User: What surface of the target does this binder cover?

Expert: The target is Trp repressor binding protein from Bacillales, possibly a single domain of it. The 68-residue minibinder covers a stretch of strand, the helices flanking it and several nearby loops. All structures and outcomes here are computed predictions, and real binding may differ.

User: Here is the target sequence: MQGGLWATGKTVNKVVSAMSSASNSHGGQEATILNLYTAMMHWGGAIIVPPGYSDDSIFAAGGNPYGTSVTQSQEDGSMVEDVQASVKHQAKRLVEIASKIHG

The starting binder, our first parent sequence, is: QLYRRLPPGRRRRPGGRTLAIAPEVGPEPVTEEELALLPDADEVVVARARSVDELTELFLEAFRSAAQ

Co-folded model of the target and the binder:
């Protein structure tokens, strides 16, 4: 029987972040993101990389430093916020940091 | 690579649907133990890729598919 996640080594130095959408502008996106980070802290060595205020695209998408947060229609999936640049920036940070750590 | 945890069958709920996306870059795929620790949400998606463009598209696609 295997032990916890850190006993396998599979989560060590994974570079992770979080994003969320909800139907309402105050639909719990921030709480969901923080809950994701809390769960990832139990992944045994994951490197959690929120965007913070690291780029202007974060402010353009509504200014959530924890991660891209979206108000999204249940009917057609349309998004209130223009989040493409924020999503790309968050992805770019993850890839760049992972590249530095893993080569 | 995209791992998705959905409730049985697709569900539409007024005012309450929540999507959780866990972007991940690392040498190994996400494990069942990792998935089990993620919080309850109407949909949870783990997106893994090695390039900025691919990861970006996986995230955007996850948002789009959550509307269905």
């Amino acid at each position: 029987m295997q032990g916890g996640l850190w006993a396998t080594g599979k989560t060590v130095n994974k570079v992770v972040s979080a994003m969320s959408s909800a139907s309402n502008s105050h639909g719990g996106q921030e709480a969901t993101i923080l809950n994701l980070y809390t769960a990832m802290m139990h992944w045994g060595g994951a490197i959690i990389v929120p965007p913070g205020y690291s780029d202007d695209s974060i402010f353009a998408a509504g200014g959530n430093p924890y991660g891209t947060s979206v108000t999204q229609s249940q009917e057609d999936g349309s998004m209130v916020e223009d989040v493409q640049a924020s999503v790309k920036h968050q992805a770019k940070r993850l890839v760049e940091i992972a590249s530095k750590i893993h080569g | 690579q995209l791992y998705r945890r959905l409730p049985p069958g697709r569900r539409r709920r007024p005012g309450g649907r929540t999507l959780a996306i866990a972007p991940e870059v690392g040498p190994e795929p996400v494990t069942e133990e990792e998935l089990a620790l993620l919080p309850d949400a109407d949909e949870v998606v783990v997106a893994r890729a090695r390039s900025v463009d691919e990861l970006t598209e996986l995230f955007l696609e996850a948002f789009r598919s959550a509307a269905q």

What does Glu24Tyr do in the binder's second strand?

Expert: It is predicted to be neutral. Glu24 has no steady contact, whereas the tyrosine lies against the target's Lys14 and Val16. Binder Pro27 meanwhile loses target His102, so gains and losses may cancel. The parent sequence stays.

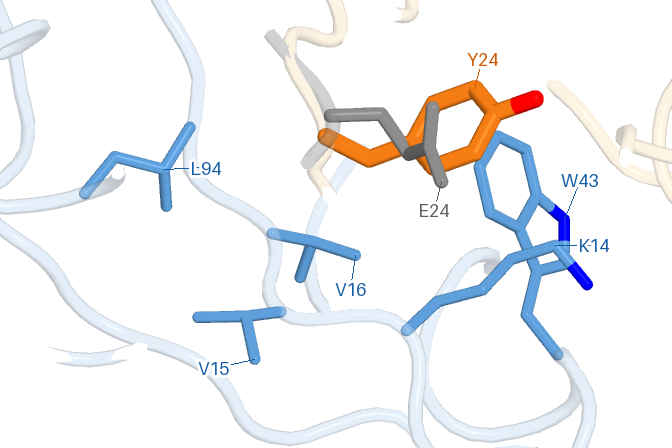
Glu24Tyr near target Lys14, Val16 and Trp43, with the old side chain gray, the new one orange and target residues blue. Only one of the repeated predictions is pictured each time, with dashes for its possible hydrogen bonds; a bond that most other predictions lack is treated as absent in the text.

User: And Arg17Val, in the loop before that strand?

Expert: This swap is predicted to be harmless, and is not kept. Arg17 only grazes the target's Ser21, Ala22 and Gln74, and valine finds no lasting partner, so there seems little to lose.

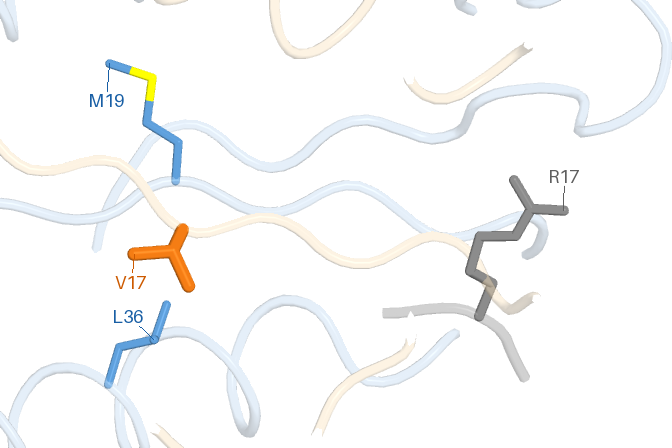
Arg17Val with target Met19 and Leu36, the old binder overlaid on the new pose.

User: What about Leu6Arg in the first strand?

Expert: It is predicted to be beneficial, and this variant becomes the parent sequence. Neither side chain has a steady target contact. Elsewhere, binder Gly16 gains a backbone hydrogen bond to target Ser23 and binder Val30 meets target Trp43, but the contacts do not clearly explain the gain.

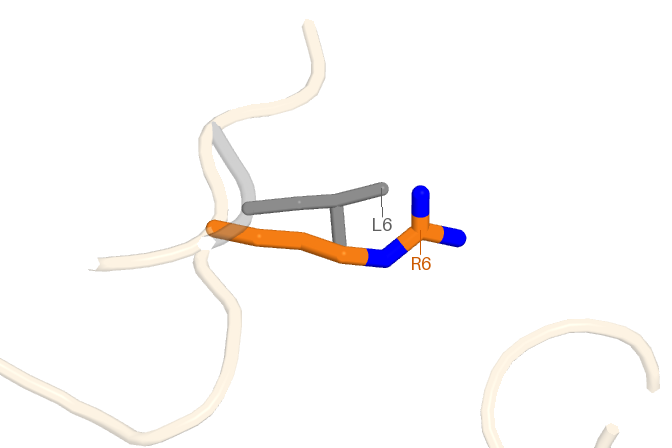
Leu6Arg, with no target residue close enough to draw.

User: Suppose Ile21Phe and Val25Arg in the second strand come with Val30Ile in the following loop?

Expert: Together they are predicted to be harmful, so they are dropped. Binder positions 21 and 25 lose their backbone pairing with the target's Met19 and Val15. Arg25 bonds to the backbone of target His102 but gives up Leu94, and Ile30 loses target Trp43. Disrupted strand pairing is a plausible cause, though no single swap can be blamed.

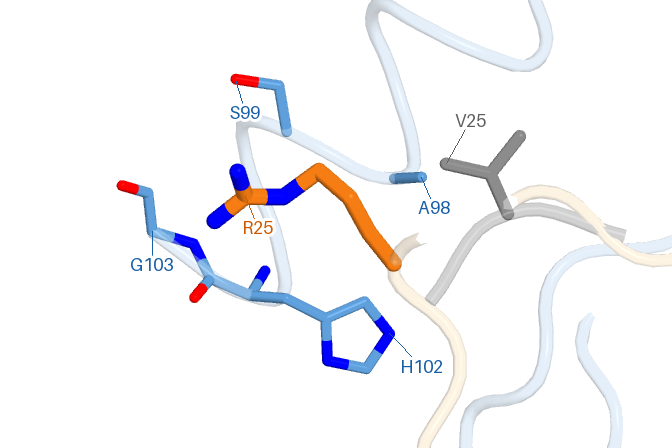
Val25Arg near target Ala98, Ser99 and His102, the old binder overlaid on the new pose.

User: How do the loop swaps Pro27Val and Leu38Phe fare with Leu55Gln in the second helix?

Expert: The combination is predicted to be strongly deleterious and is discarded. Val27 loses the target's His102, while Phe38 keeps Trp43 and adds Leu36. Gln55 trades target Leu94 for Val95, putting a polar amide against a nonpolar patch. The binder also shifts and loses backbone hydrogen bonds around target Ser20, Ser23 and Asn24, so the damage may be widely spread.

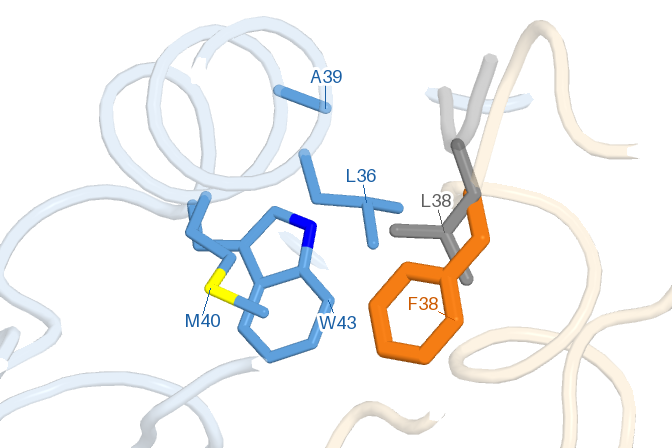
Leu38Phe among target Leu36, Ala39, Met40 and Trp43.

User: What happens with Leu37Ile in the first helix?

Expert: It is predicted to be harmful, and leucine stays. Leu37 only brushes the target's Ala39, His42 and Trp43, while isoleucine sits against Leu5, His42 and Trp43. However, binder Val30 loses Trp43. Branching near the backbone may suit this helix poorly, despite the closer contact.

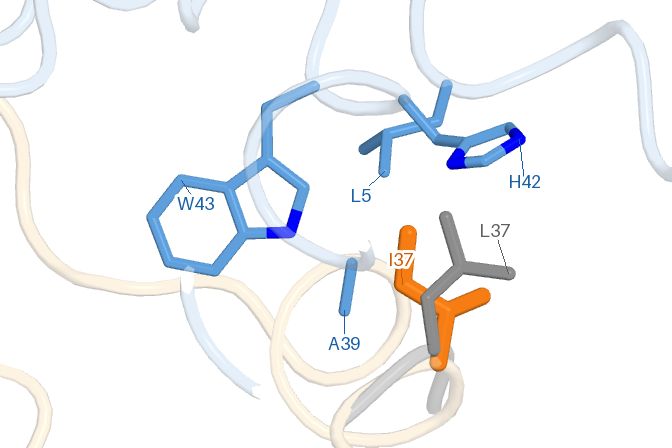
Leu37Ile beside target Leu5, Ala39, His42 and Trp43.

User: And Pro7Ser in a loop, with Pro23Ile and Glu24Tyr in the second strand?

Expert: This set is predicted to be helpful, and all three enter the parent sequence. Position 7 has no steady contact either way. Ile23 keeps proline's backbone pairing with target Ser17 and its contact with Leu94, though not Ala18. Tyr24 adds target Lys14 to the Val16 contact that glutamate makes in this background. Isoleucine generally suits strands better than proline, and tyrosine alone was predicted to be neutral earlier, but the credit cannot be divided.

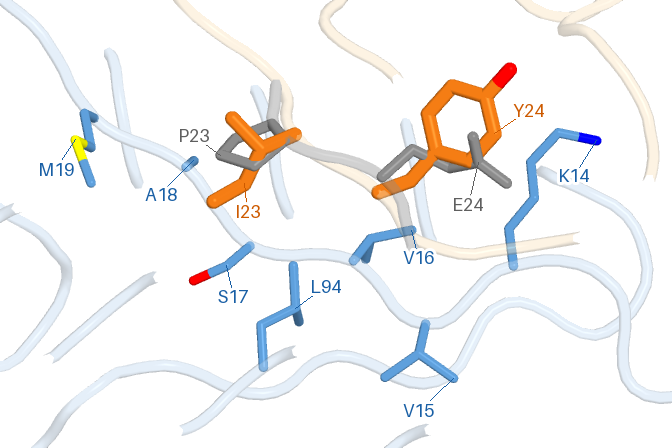
Pro23Ile and Glu24Tyr beside target Lys14 through Met19 and Leu94.

User: What of Leu19Tyr in that strand, with Val30Trp and Pro39Tyr in loops?

Expert: They are predicted to be very harmful and are not kept. Tyr19 preserves the backbone bonds to the target's Ser20 and Ser21, and Trp30 still meets Trp43. Tyr39, however, loses proline's hold on target Asn35 and Leu36. That loss may matter, as may the added bulk at the other positions.

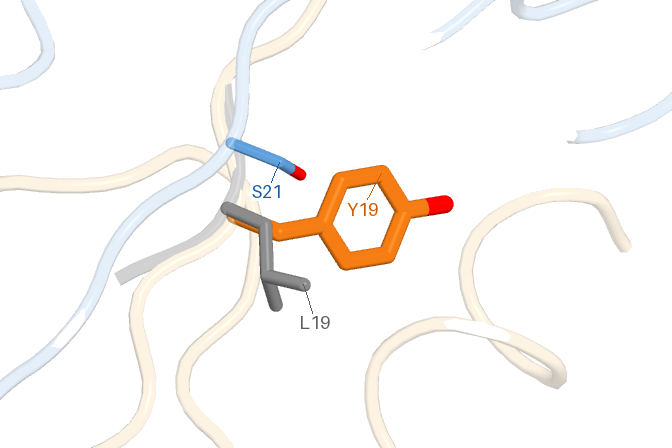
Leu19Tyr next to target Ser21.

User: Does Glu32Pro in the first helix change anything?

Expert: It is predicted to be neutral, leaving the parent sequence as it is. Neither residue steadily touches the target, and proline is often tolerated near the start of a helix.

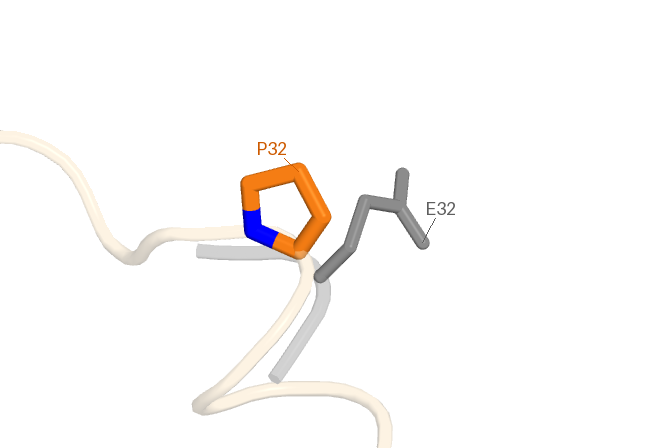
Glu32Pro, with no target residue within drawing range.

User: And reversing a charge with Arg50Glu, just before the second helix?

Expert: The reversal is predicted to be harmless but is not adopted. Both side chains merely skim the target's Val95, which suggests that charge matters little here.

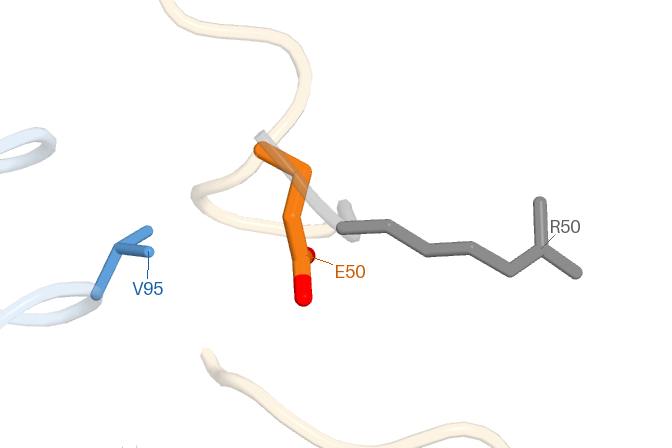
Arg50Glu near target Val95.

User: What does Tyr24Asp do?

Expert: It is predicted to be deleterious, so tyrosine remains. Aspartate still touches the target's Lys14 but loses Val16. Since glutamate did about as well as tyrosine earlier, negative charge alone is an unlikely cause. Aspartate's short reach and poor fit to strands are more plausible.

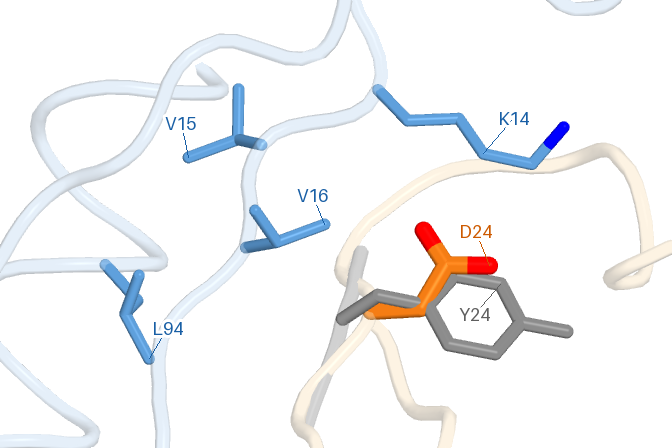
Tyr24Asp near target Lys14, Val15, Val16 and Leu94.

User: How about Arg17Phe, with Arg64Glu and Ala66Gly late in the second helix?

Expert: This variant is predicted to be neutral and is set aside. Phe17 keeps backbone bonding to the target's Ser23 and rests against Gln74 in place of a hydrogen bond. Binder positions 64 and 66 lose only a faint touch on target Gln72. These side chains appear peripheral.

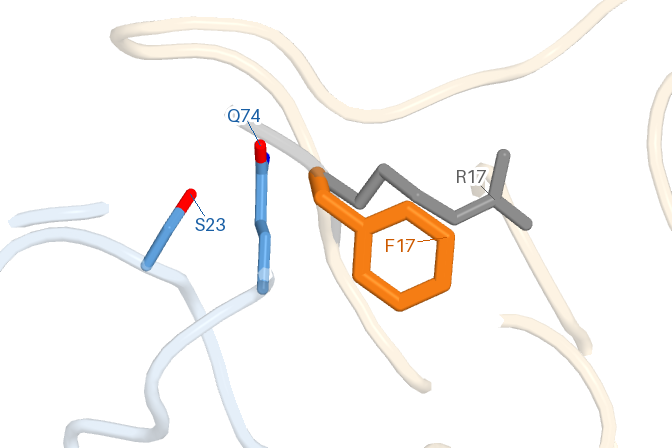
Arg17Phe beside target Ser23 and Gln74.

User: And Val46Tyr in the third strand?

Expert: That swap is predicted to be harmful and is left out. Valine has no steady target contact, while tyrosine reaches Trp43. At the same time, binder Val30 loses Trp43 and binder Leu37 loses target His42, suggesting that the ring crowds existing neighbors.

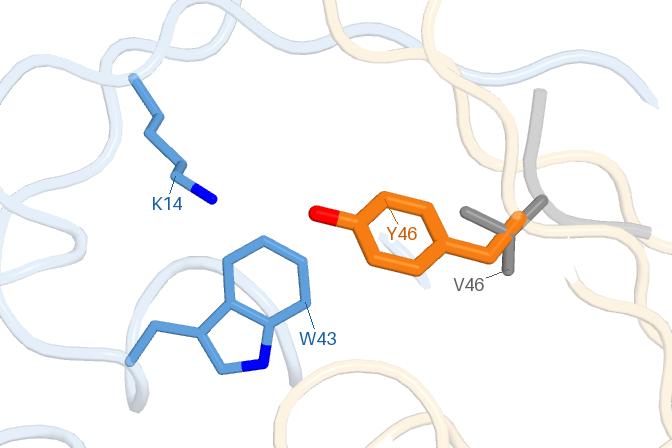
Val46Tyr near target Lys14 and Trp43.

User: What if Ala20Leu and Tyr24Met in the second strand join Glu34Met in the first helix?

Expert: The trio is predicted to be severely deleterious, so the parent sequence stands. Leu20 adds the target's Thr32 to Leu36, and Met24 trades Lys14 for Trp43. Met34 touches target Leu5, Thr11, Lys14 and Trp43, but forfeits glutamate's salt bridge to Lys14 and the backbone hydrogen bond with Trp43. Extra nonpolar contact may be a poor substitute for those bonds, though the swaps are not separated.

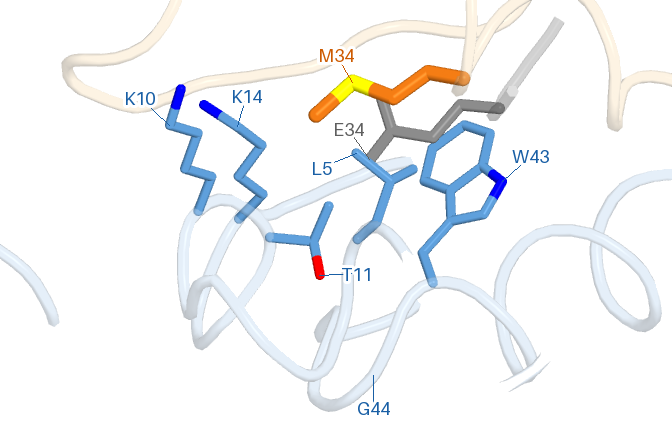
Glu34Met among target Leu5, Lys10, Thr11, Lys14, Trp43 and Gly44.

User: What about Phe59Ala in the second helix?

Expert: It is predicted to be beneficial, and Ala59 joins the parent sequence. Phenylalanine touches the target's Met19 and Val87, while alanine keeps only Met19. Lost contact does not explain a gain, but the ring may fit awkwardly here, and alanine favors helices.

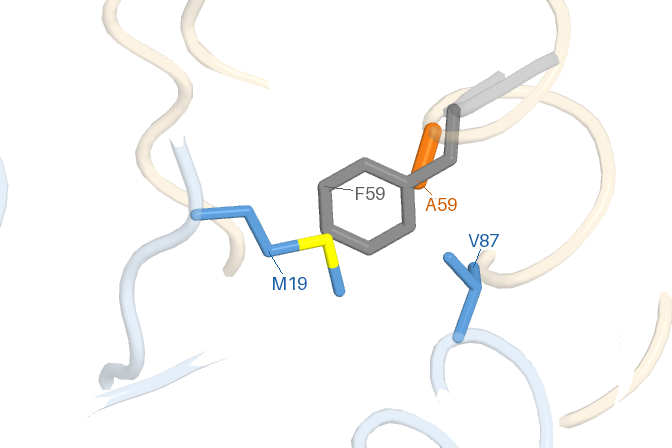
Phe59Ala beside target Met19 and Val87.

User: And Pro14Tyr, in the loop before the second strand?

Expert: It is predicted to be harmless and is not carried forward. Proline hardly reaches the target's Asn24, and tyrosine makes no steady contact.

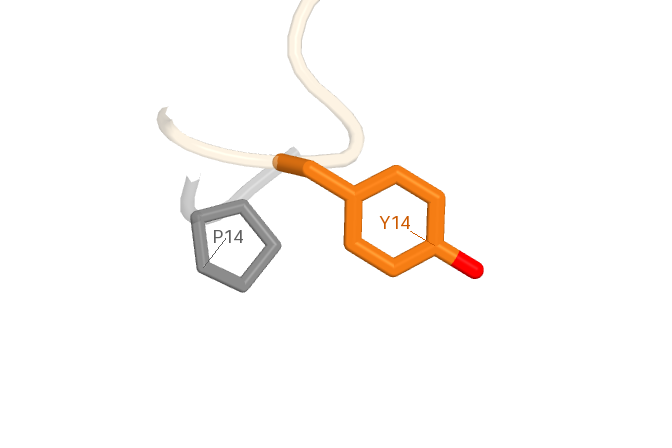
Pro14Tyr, with no target residue near enough to show.

User: How do Ile23Ala, Val25Ile and Pro39Tyr do together?

Expert: They are predicted to be deleterious, and none is kept. Ala23 retains backbone pairing with the target's Ser17 but loses side-chain contact with Ser17, Met19 and Leu94. Ile25 preserves valine's contacts, while Tyr39 again leaves target Asn35 and Leu36. Positions 23 and 39 are the likelier causes, though neither is isolated.

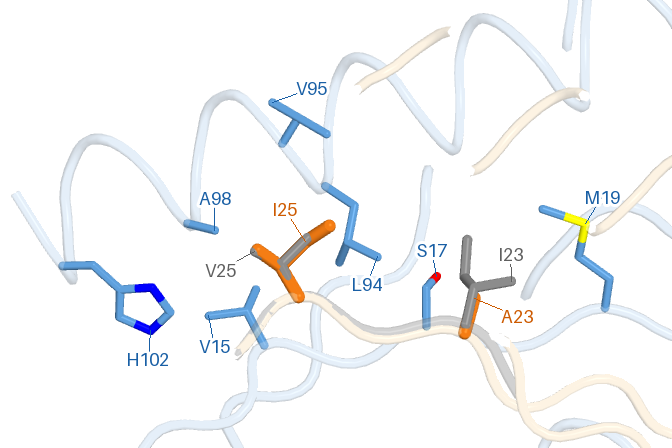
Val25Ile and Ile23Ala near target Val15, Ser17, Met19, Leu94, Val95 and Ala98.

User: What does Pro14Val do?

Expert: This swap is predicted to be neutral, and proline stays. Like tyrosine, valine loses only a fleeting touch on target Asn24, so the position seems tolerant.

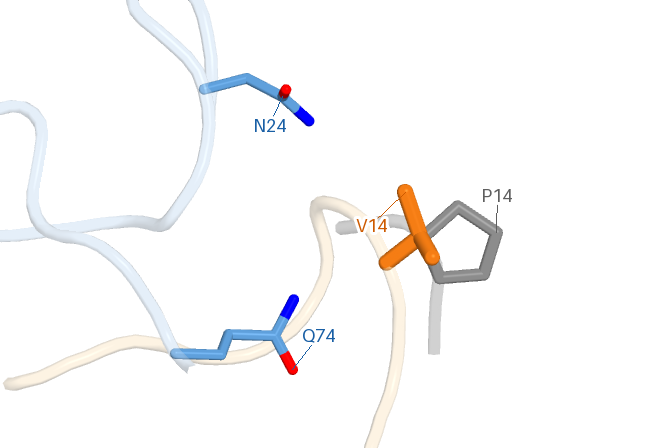
Pro14Val near target Asn24 and Gln74.

User: Which design comes out best overall?

Expert: The one carrying Leu6Arg, Pro7Ser, Pro23Ile, Glu24Tyr and Phe59Ala. It is predicted to be far better than the start, with a confidently modelled interface.

Its sequence is: QLYRRRSPGRRRRPGGRTLAIAIYVGPEPVTEEELALLPDADEVVVARARSVDELTELALEAFRSAAQ

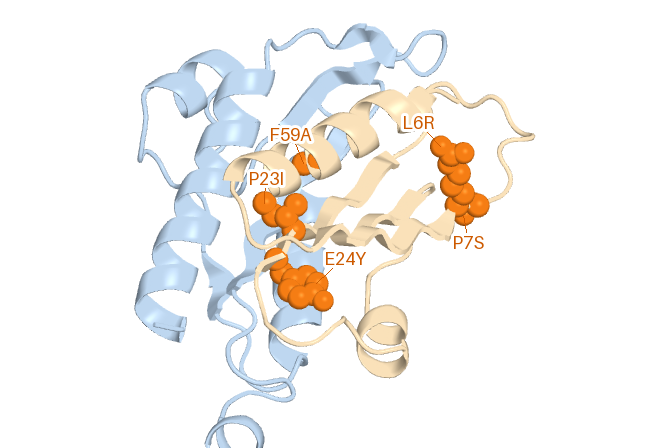
The final complex, with the target pale blue, the binder pale orange and side chains that differ from the start as orange spheres.

User: So what does this target want from a binder?

Expert: The predictions favor a strand whose backbone, at binder positions 19, 21, 23 and 25, pairs with the target's Ser21, Met19, Ser17 and Val15. Branched nonpolar side chains at 21, 23 and 25 cover target Met19, Leu94, Val95 and Ala98, and position 24 prefers tyrosine to aspartate.

Binder Val30, Glu34, Leu37 and Leu38 gather around the target's His42 and Trp43, with Glu34 forming a salt bridge to Lys14, while binder Pro39 rests on target Asn35 and Leu36. In the second helix, Val52, Leu55, Thr56 and Leu60 line the target helix from Gln84 to Val95. A small residue is favored at 59, and Phe63 supplies a ring against target Met19, Val70 and Met79.

The predictions disfavor isoleucine at 37, aspartate at 24 and tyrosine at 46. Less certainly, since those swaps come in groups, they argue against disturbing the strand pairing, replacing Glu34 or Pro39, or making position 55 polar. Binder positions 14, 17, 32 and 50 tolerate the swaps tried.